Q: The target is a bacterial SnoaL-like domain-containing protein: MTTSEIATVLAWHDALNAADIETLVALSTDDIDIGDAHGAVQGHDALRGWASSLTTTAELGRMYVHHGVVVVEQKITSGEDPGIARTGAAAFRVVQDHVASVFRHEDLASALAATELTEDDLVD

The starting binder is a nanobody, numbered sequentially along its chain: EVQLVESGGGLVQPGGSLRLSCAASGFTFSDYAMSWVRQAPGKGLEWIGRISEGGSTDYNPSLKSLVTISRDNSKNTLYLQMNSLRAEDTATYYCARVKWGFPLSISLRFAFSYWGQGTTVTVSS

Backbone model:
Amino acid sequence: MTTSEIATVLAWHDALNAADIETLVALSTDDIDIGDAHGAVQGHDALRGWASSLTTTAELGRMYVHHGVVVVEQKITSGEDPGIARTGAAAFRVVQDHVASVFRHEDLASALAATELTEDDLVD
Amino acid sequence: EVQLVESGGGLVQPGGSLRLSCAASGFTFSDYAMSWVRQAPGKGLEWIGRISEGGSTDYNPSLKSLVTISRDNSKNTLYLQMNSLRAEDTATYYCARVKWGFPLSISLRFAFSYWGQGTTVTVSS
Repeated sequence: MTTSEIATVLAWHDALNAADIETLVALSTDDIDIGDAHGAVQGHDALRGWASSLTTTAELGRMYVHHGVVVVEQKITSGEDPGIARTGAAAFRVVQDHVASVFRHEDLASALAATELTEDDLVD
Repeated sequence: EVQLVESGGGLVQPGGSLRLSCAASGFTFSDYAMSWVRQAPGKGLEWIGRISEGGSTDYNPSLKSLVTISRDNSKNTLYLQMNSLRAEDTATYYCARVKWGFPLSISLRFAFSYWGQGTTVTVSS
């Protein structure tokens, strides 16, 4: 019952990692909110700038899904120091097969707390 | 364009009750979590609570016994019921659309993508 959300997030993630900005924008709502601990931006133009300035890539780990909310564990690496990786998480809201918000959390616990998802929401 | 319009404010006596409404347009209301925030004269913003698209609520612990948030997705309307009002509840009350997945512990300005114009509640005998 959650396949549409998962497919949307996976496609969005793949587009970001491939620097496929056109696909990334097409998978996002007009007023998408994008944020982390340092700030937030909104909209397609802001998304293009944010995506173009990223210096990290992420491999996805565990995924939690409930009613259009997706939390994914991430292994984040920097292009400047690829031998060092850190774990984090991203929280997504998907509406009608488009990403409406994404927030990059420092860890899984923070993302689960912000979305009220629990281990019962883990995708096998 | 996203619009949020609060109504229902006014003068109320201490101990009284009041129900505020927020009419939403320009987006699919049933897909988004919503929140109420207030600002007393000369004070900062105070978060009141949040309601998910499915109706689950989370409240500021200091206000939890005084307020109830509800929504009617068929009418694109968010509600705030306030009871046992005191002079310190005098404020401008705003509804706001939540940035889902953003932590509430960061700035309130950061947590919401759109705000209404506010409706003023005055609690005075």

A: All structures and outcomes here are computed, with nothing measured in a lab.

Q: Is the variant with F to A at position 110 a poorer binder than the starting design?

A: Yes, it is predicted to be far poorer. The binder's F110, in CDR3, has no steady target contact, yet the alanine variant cannot be placed reliably on the target. The contacts don't explain this loss.

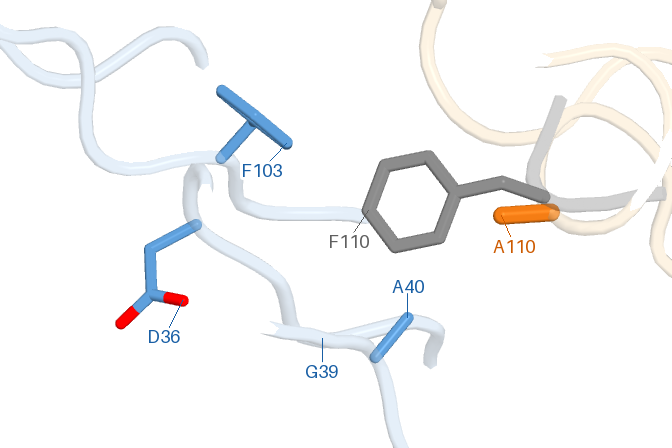
F to A at position 110, overlaid on the parent's pose, with the old side chain gray, the new one orange, and target D36, G39, A40 and F103 blue. Dashes in these pictures mark polar contacts in a single prediction; the discussion ignores those that don't recur across predictions.

Q: Would G to L at position 101 be expected to raise or lower binding?

A: Lower it sharply. This CDR3 glycine makes a backbone hydrogen bond to target H105, and with leucine no convincing complex forms. The close backbone approach may leave no room for a bulky side chain.

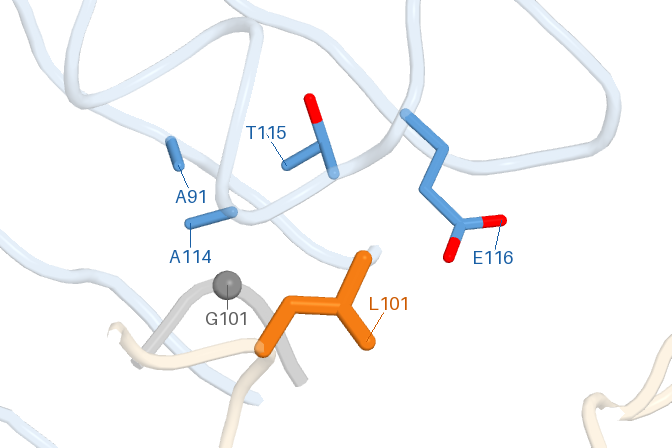
G to L at position 101, overlaid on the parent's pose, with target A91, A114, T115 and E116.

Q: Does F to M at position 102 weaken or strengthen the binder's grip?

A: It weakens the predicted grip. The CDR3 phenylalanine rests against target D33, I34, G35, A40 and F103, while methionine leaves the binding mode uncertain. A flexible chain probably covers this patch less well than a flat ring.

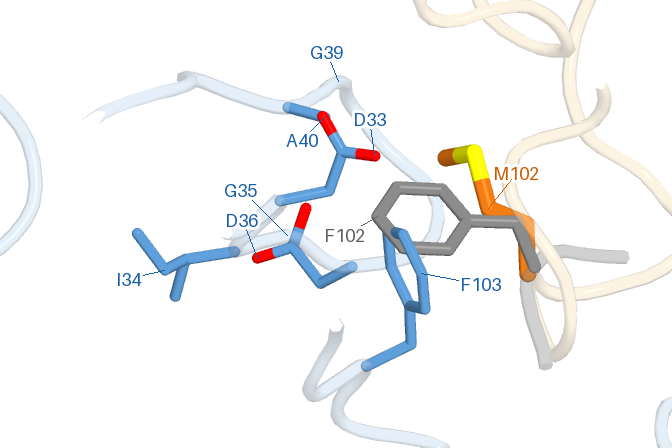
F to M at position 102, with target D33, I34, G35, A40 and F103.

Q: Is binding lost with E to D at position 53?

A: No, predicted binding improves, and this design becomes the parent. Both acids form a salt bridge from CDR2 to target R93, and the shorter aspartate may hold it with less flexibility to lose. The gain comes although binder Y114 stops packing against target D31.

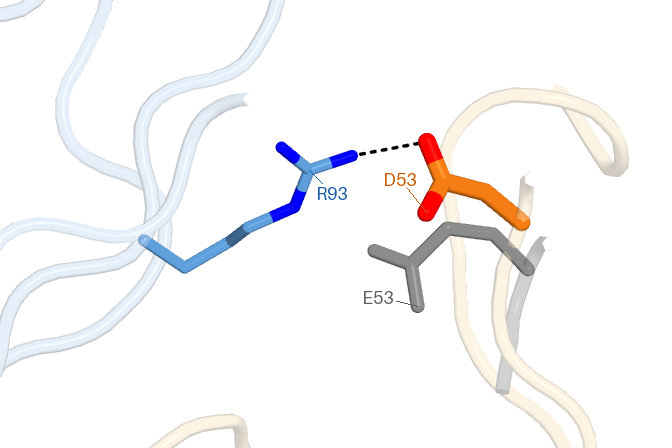
E to D at position 53, with target R93.

Q: Does Y to Q at position 114 make a poorer binder than this parent?

A: Yes, a much poorer one in the prediction. The tyrosine, at the end of CDR3, hydrogen bonds to target D31, whereas the glutamine variant finds no dependable placement. Glutamine can also donate hydrogen bonds, but may lack the ring's reach and rigidity.

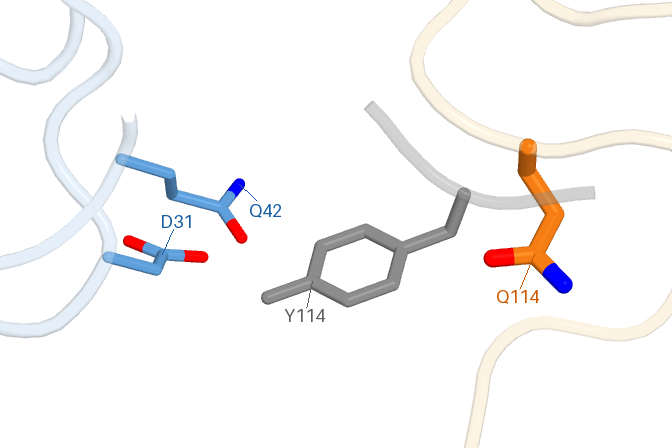
Y to Q at position 114, with target D31 and Q42.

Q: Should K to N at position 99 raise or lower binding?

A: It is expected to lower it greatly. The CDR3 lysine lies against target D33, and with asparagine the complex becomes uncertain. A long, positive side chain plausibly suits that acidic neighbour better than a short, neutral one.

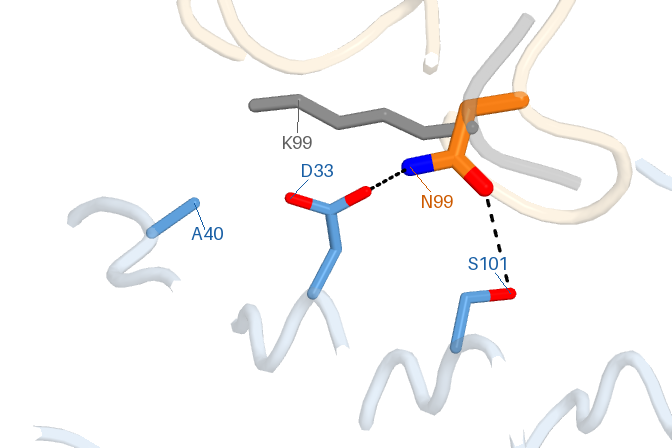
K to N at position 99, with target D33, A40 and S101.

Q: Does I to Y at position 106 loosen or tighten the hold on the target?

A: It loosens the modelled hold considerably. The CDR3 isoleucine makes a nonpolar contact with target F103, but the tyrosine variant has no well-defined bound position. An aromatic ring may be the wrong shape for this spot.

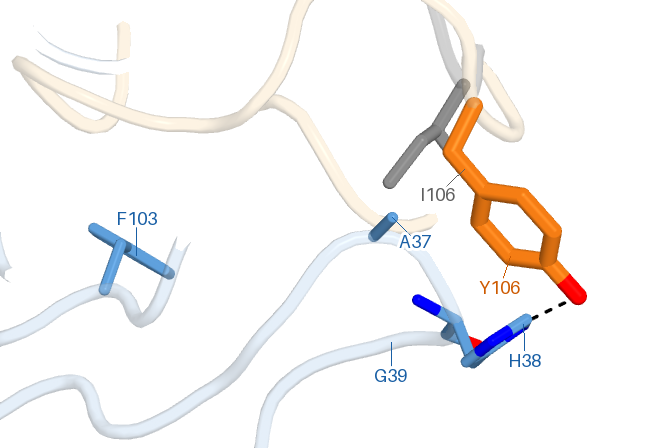
I to Y at position 106, with target A37, H38, G39 and F103.

Q: Does S to R at position 52 cost any binding?

A: No, it brings a large predicted gain and is carried forward. The CDR2 serine has no consistent partner on the target, while arginine reaches target E116 and forms a salt bridge. That added charge pair is the likely reason.

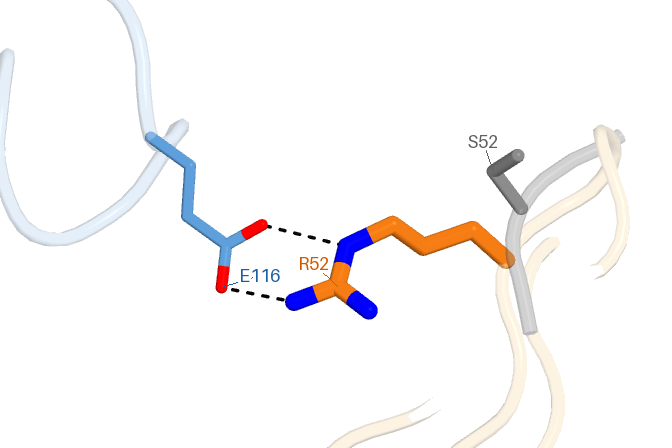
S to R at position 52, with target E116.

Q: Is the design with W to P at position 100 a poorer binder than the new parent?

A: Yes, it is computed to be far poorer. The CDR3 tryptophan touches target V69, R93 and T115 and makes a backbone hydrogen bond to target S101. Proline keeps that bond and the R93 contact but loses the other two, suggesting that the broad ring's coverage matters.

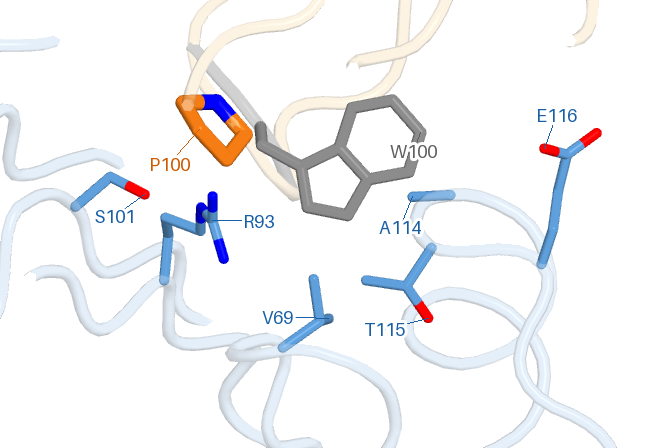
W to P at position 100, with target V69, R93, S101 and T115.

Q: Relative to the parent, would F to L at position 102 raise or lower binding?

A: Predicted binding falls steeply. Leucine retains target F103 but gives up D33, I34, G35 and A40. Nearby contacts shift too: binder K99 gains packing, binder D31 loses some, and binder W100 trades some for a hydrogen bond. As with methionine, being hydrophobic seems insufficient without the ring.

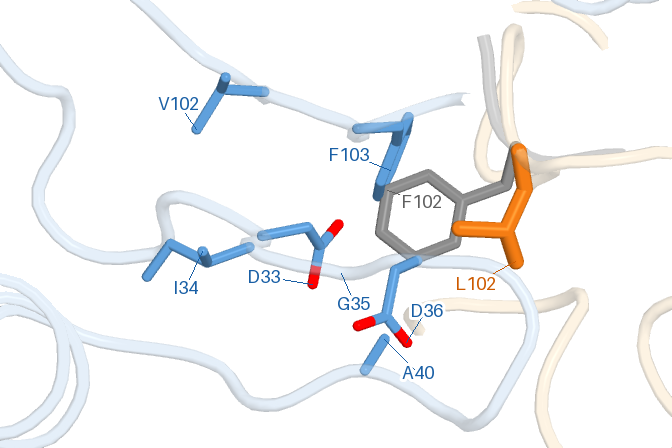
F to L at position 102, with target D33, I34, G35, A40 and F103.

Q: Does K to V at position 99 weaken or strengthen the grip?

A: It weakens the predicted grip severely. Valine still touches target D33, but binder F102 loses contact with target I34, and binder Y114 loses its hydrogen bond to target D31. Taken with asparagine, this suggests that lysine's length or charge helps seat the loop.

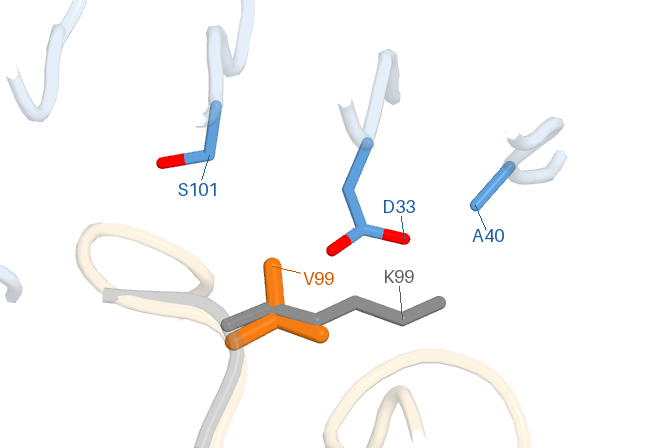
K to V at position 99, with target D33, A40 and S101.

Q: Is binding lost with Y to N at position 114?

A: Yes, modelled binding declines a great deal. In this parent the tyrosine both hydrogen bonds to target D31 and leans against it, while the asparagine variant has no trustworthy pose. Neither amide appears able to stand in for a hydroxyl held out on a ring.

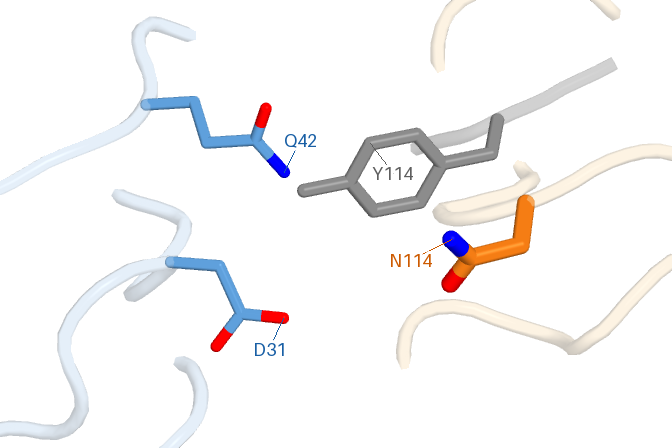
Y to N at position 114, with target D31 and Q42.

Q: Does I to F at position 106 give a poorer binder?

A: Yes, a far poorer one by prediction. Isoleucine only grazes target F103 in this parent, and phenylalanine packs against it, so the contacts don't account for the drop. Both aromatic replacements fare badly, which hints that the loop needs a smaller, branched residue here.

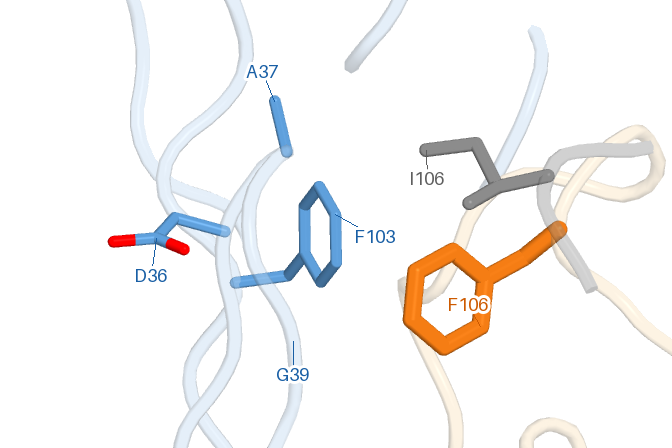
I to F at position 106, with target D36, A37, G39 and F103.

Q: Would D to K at position 58 be expected to raise or lower binding?

A: Raise it, and the mutation joins the parent. The CDR2 aspartate sits near the like charge of target E116, whereas lysine lies against that glutamate and forms a salt bridge, probably turning repulsion into attraction. Binder R52 loses its own bridge to E116, but binder W100 gains a hydrogen bond to the backbone of target T115, and binder Y114 gains one to target Q42.

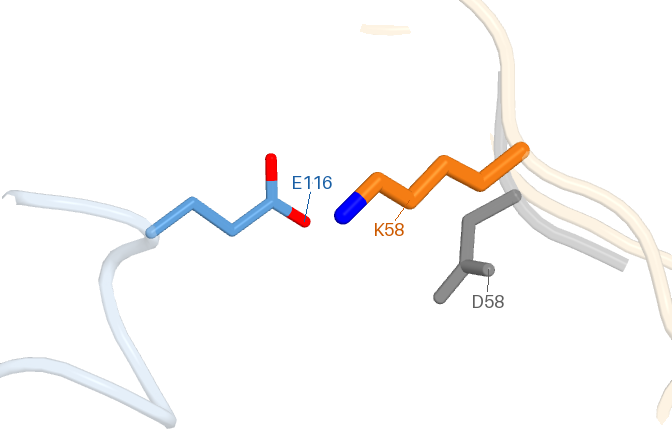
D to K at position 58, with target E116.

Q: Does F to K at position 110 weaken or strengthen the grip?

A: Neither; the predicted grip is essentially unchanged, and the parent keeps phenylalanine. Here the ring rests on target G39, A40 and F103, while lysine merely brushes target H38. Changes elsewhere may balance out: binder R52 regains its bridge to target E116 and binder K99 meets target F103, while binder W100 loses target R93 and S101, and binder F102 exchanges target D33 for G39.

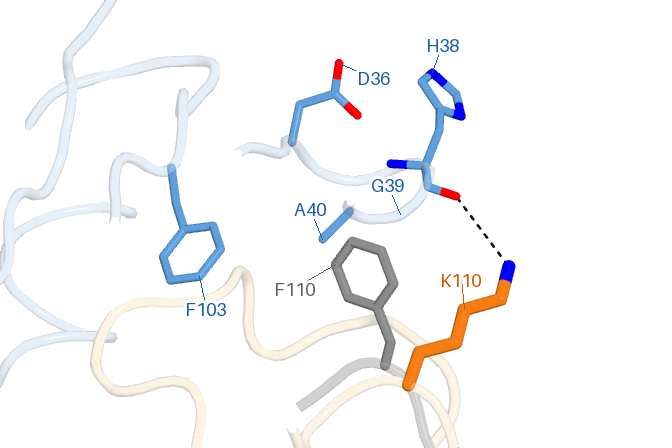
F to K at position 110, with target H38, G39, A40 and F103.

Q: Which design ranks highest overall?

A: The one combining E to D at position 53, S to R at position 52 and D to K at position 58. It is predicted to bind far better than the start, with a confidently modelled interface.

Its sequence is: EVQLVESGGGLVQPGGSLRLSCAASGFTFSDYAMSWVRQAPGKGLEWIGRIRDGGSTKYNPSLKSLVTISRDNSKNTLYLQMNSLRAEDTATYYCARVKWGFPLSISLRFAFSYWGQGTTVTVSS

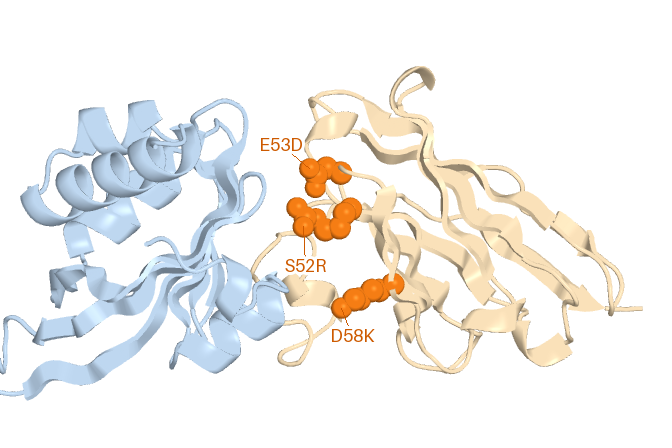
The whole final complex, with the target pale blue, the binder pale orange, and side chains that differ from the start as orange spheres.

Q: What does this target want from a binder?

A: The predictions favor a CDR3 that fits closely against the target's strands. On the binder, that means a broad tryptophan at 100 against target V69, R93 and T115, glycine at 101 for the backbone approach to target H105, and phenylalanine at 102 across target D33 to G35, A40 and F103. They also favor a long, positive lysine at 99 beside target D33, a compact isoleucine at 106, and tyrosine at 114 to reach target D31 and Q42.

In CDR2 they favor complementary charges: a short acid at 53 for target R93, and long, positive side chains at 52 and 58. Each of these can pair with target E116, though in the best design binder K58 and R50 do so, leaving binder R52 near the like charge of target R93.

The predictions argue against an acid at 58, leucine at 101, aromatic rings at 106, and smaller replacements at 99, 100, 102 or 114. Position 110 tolerates lysine in one parent but not alanine in another, so its requirements are less clear.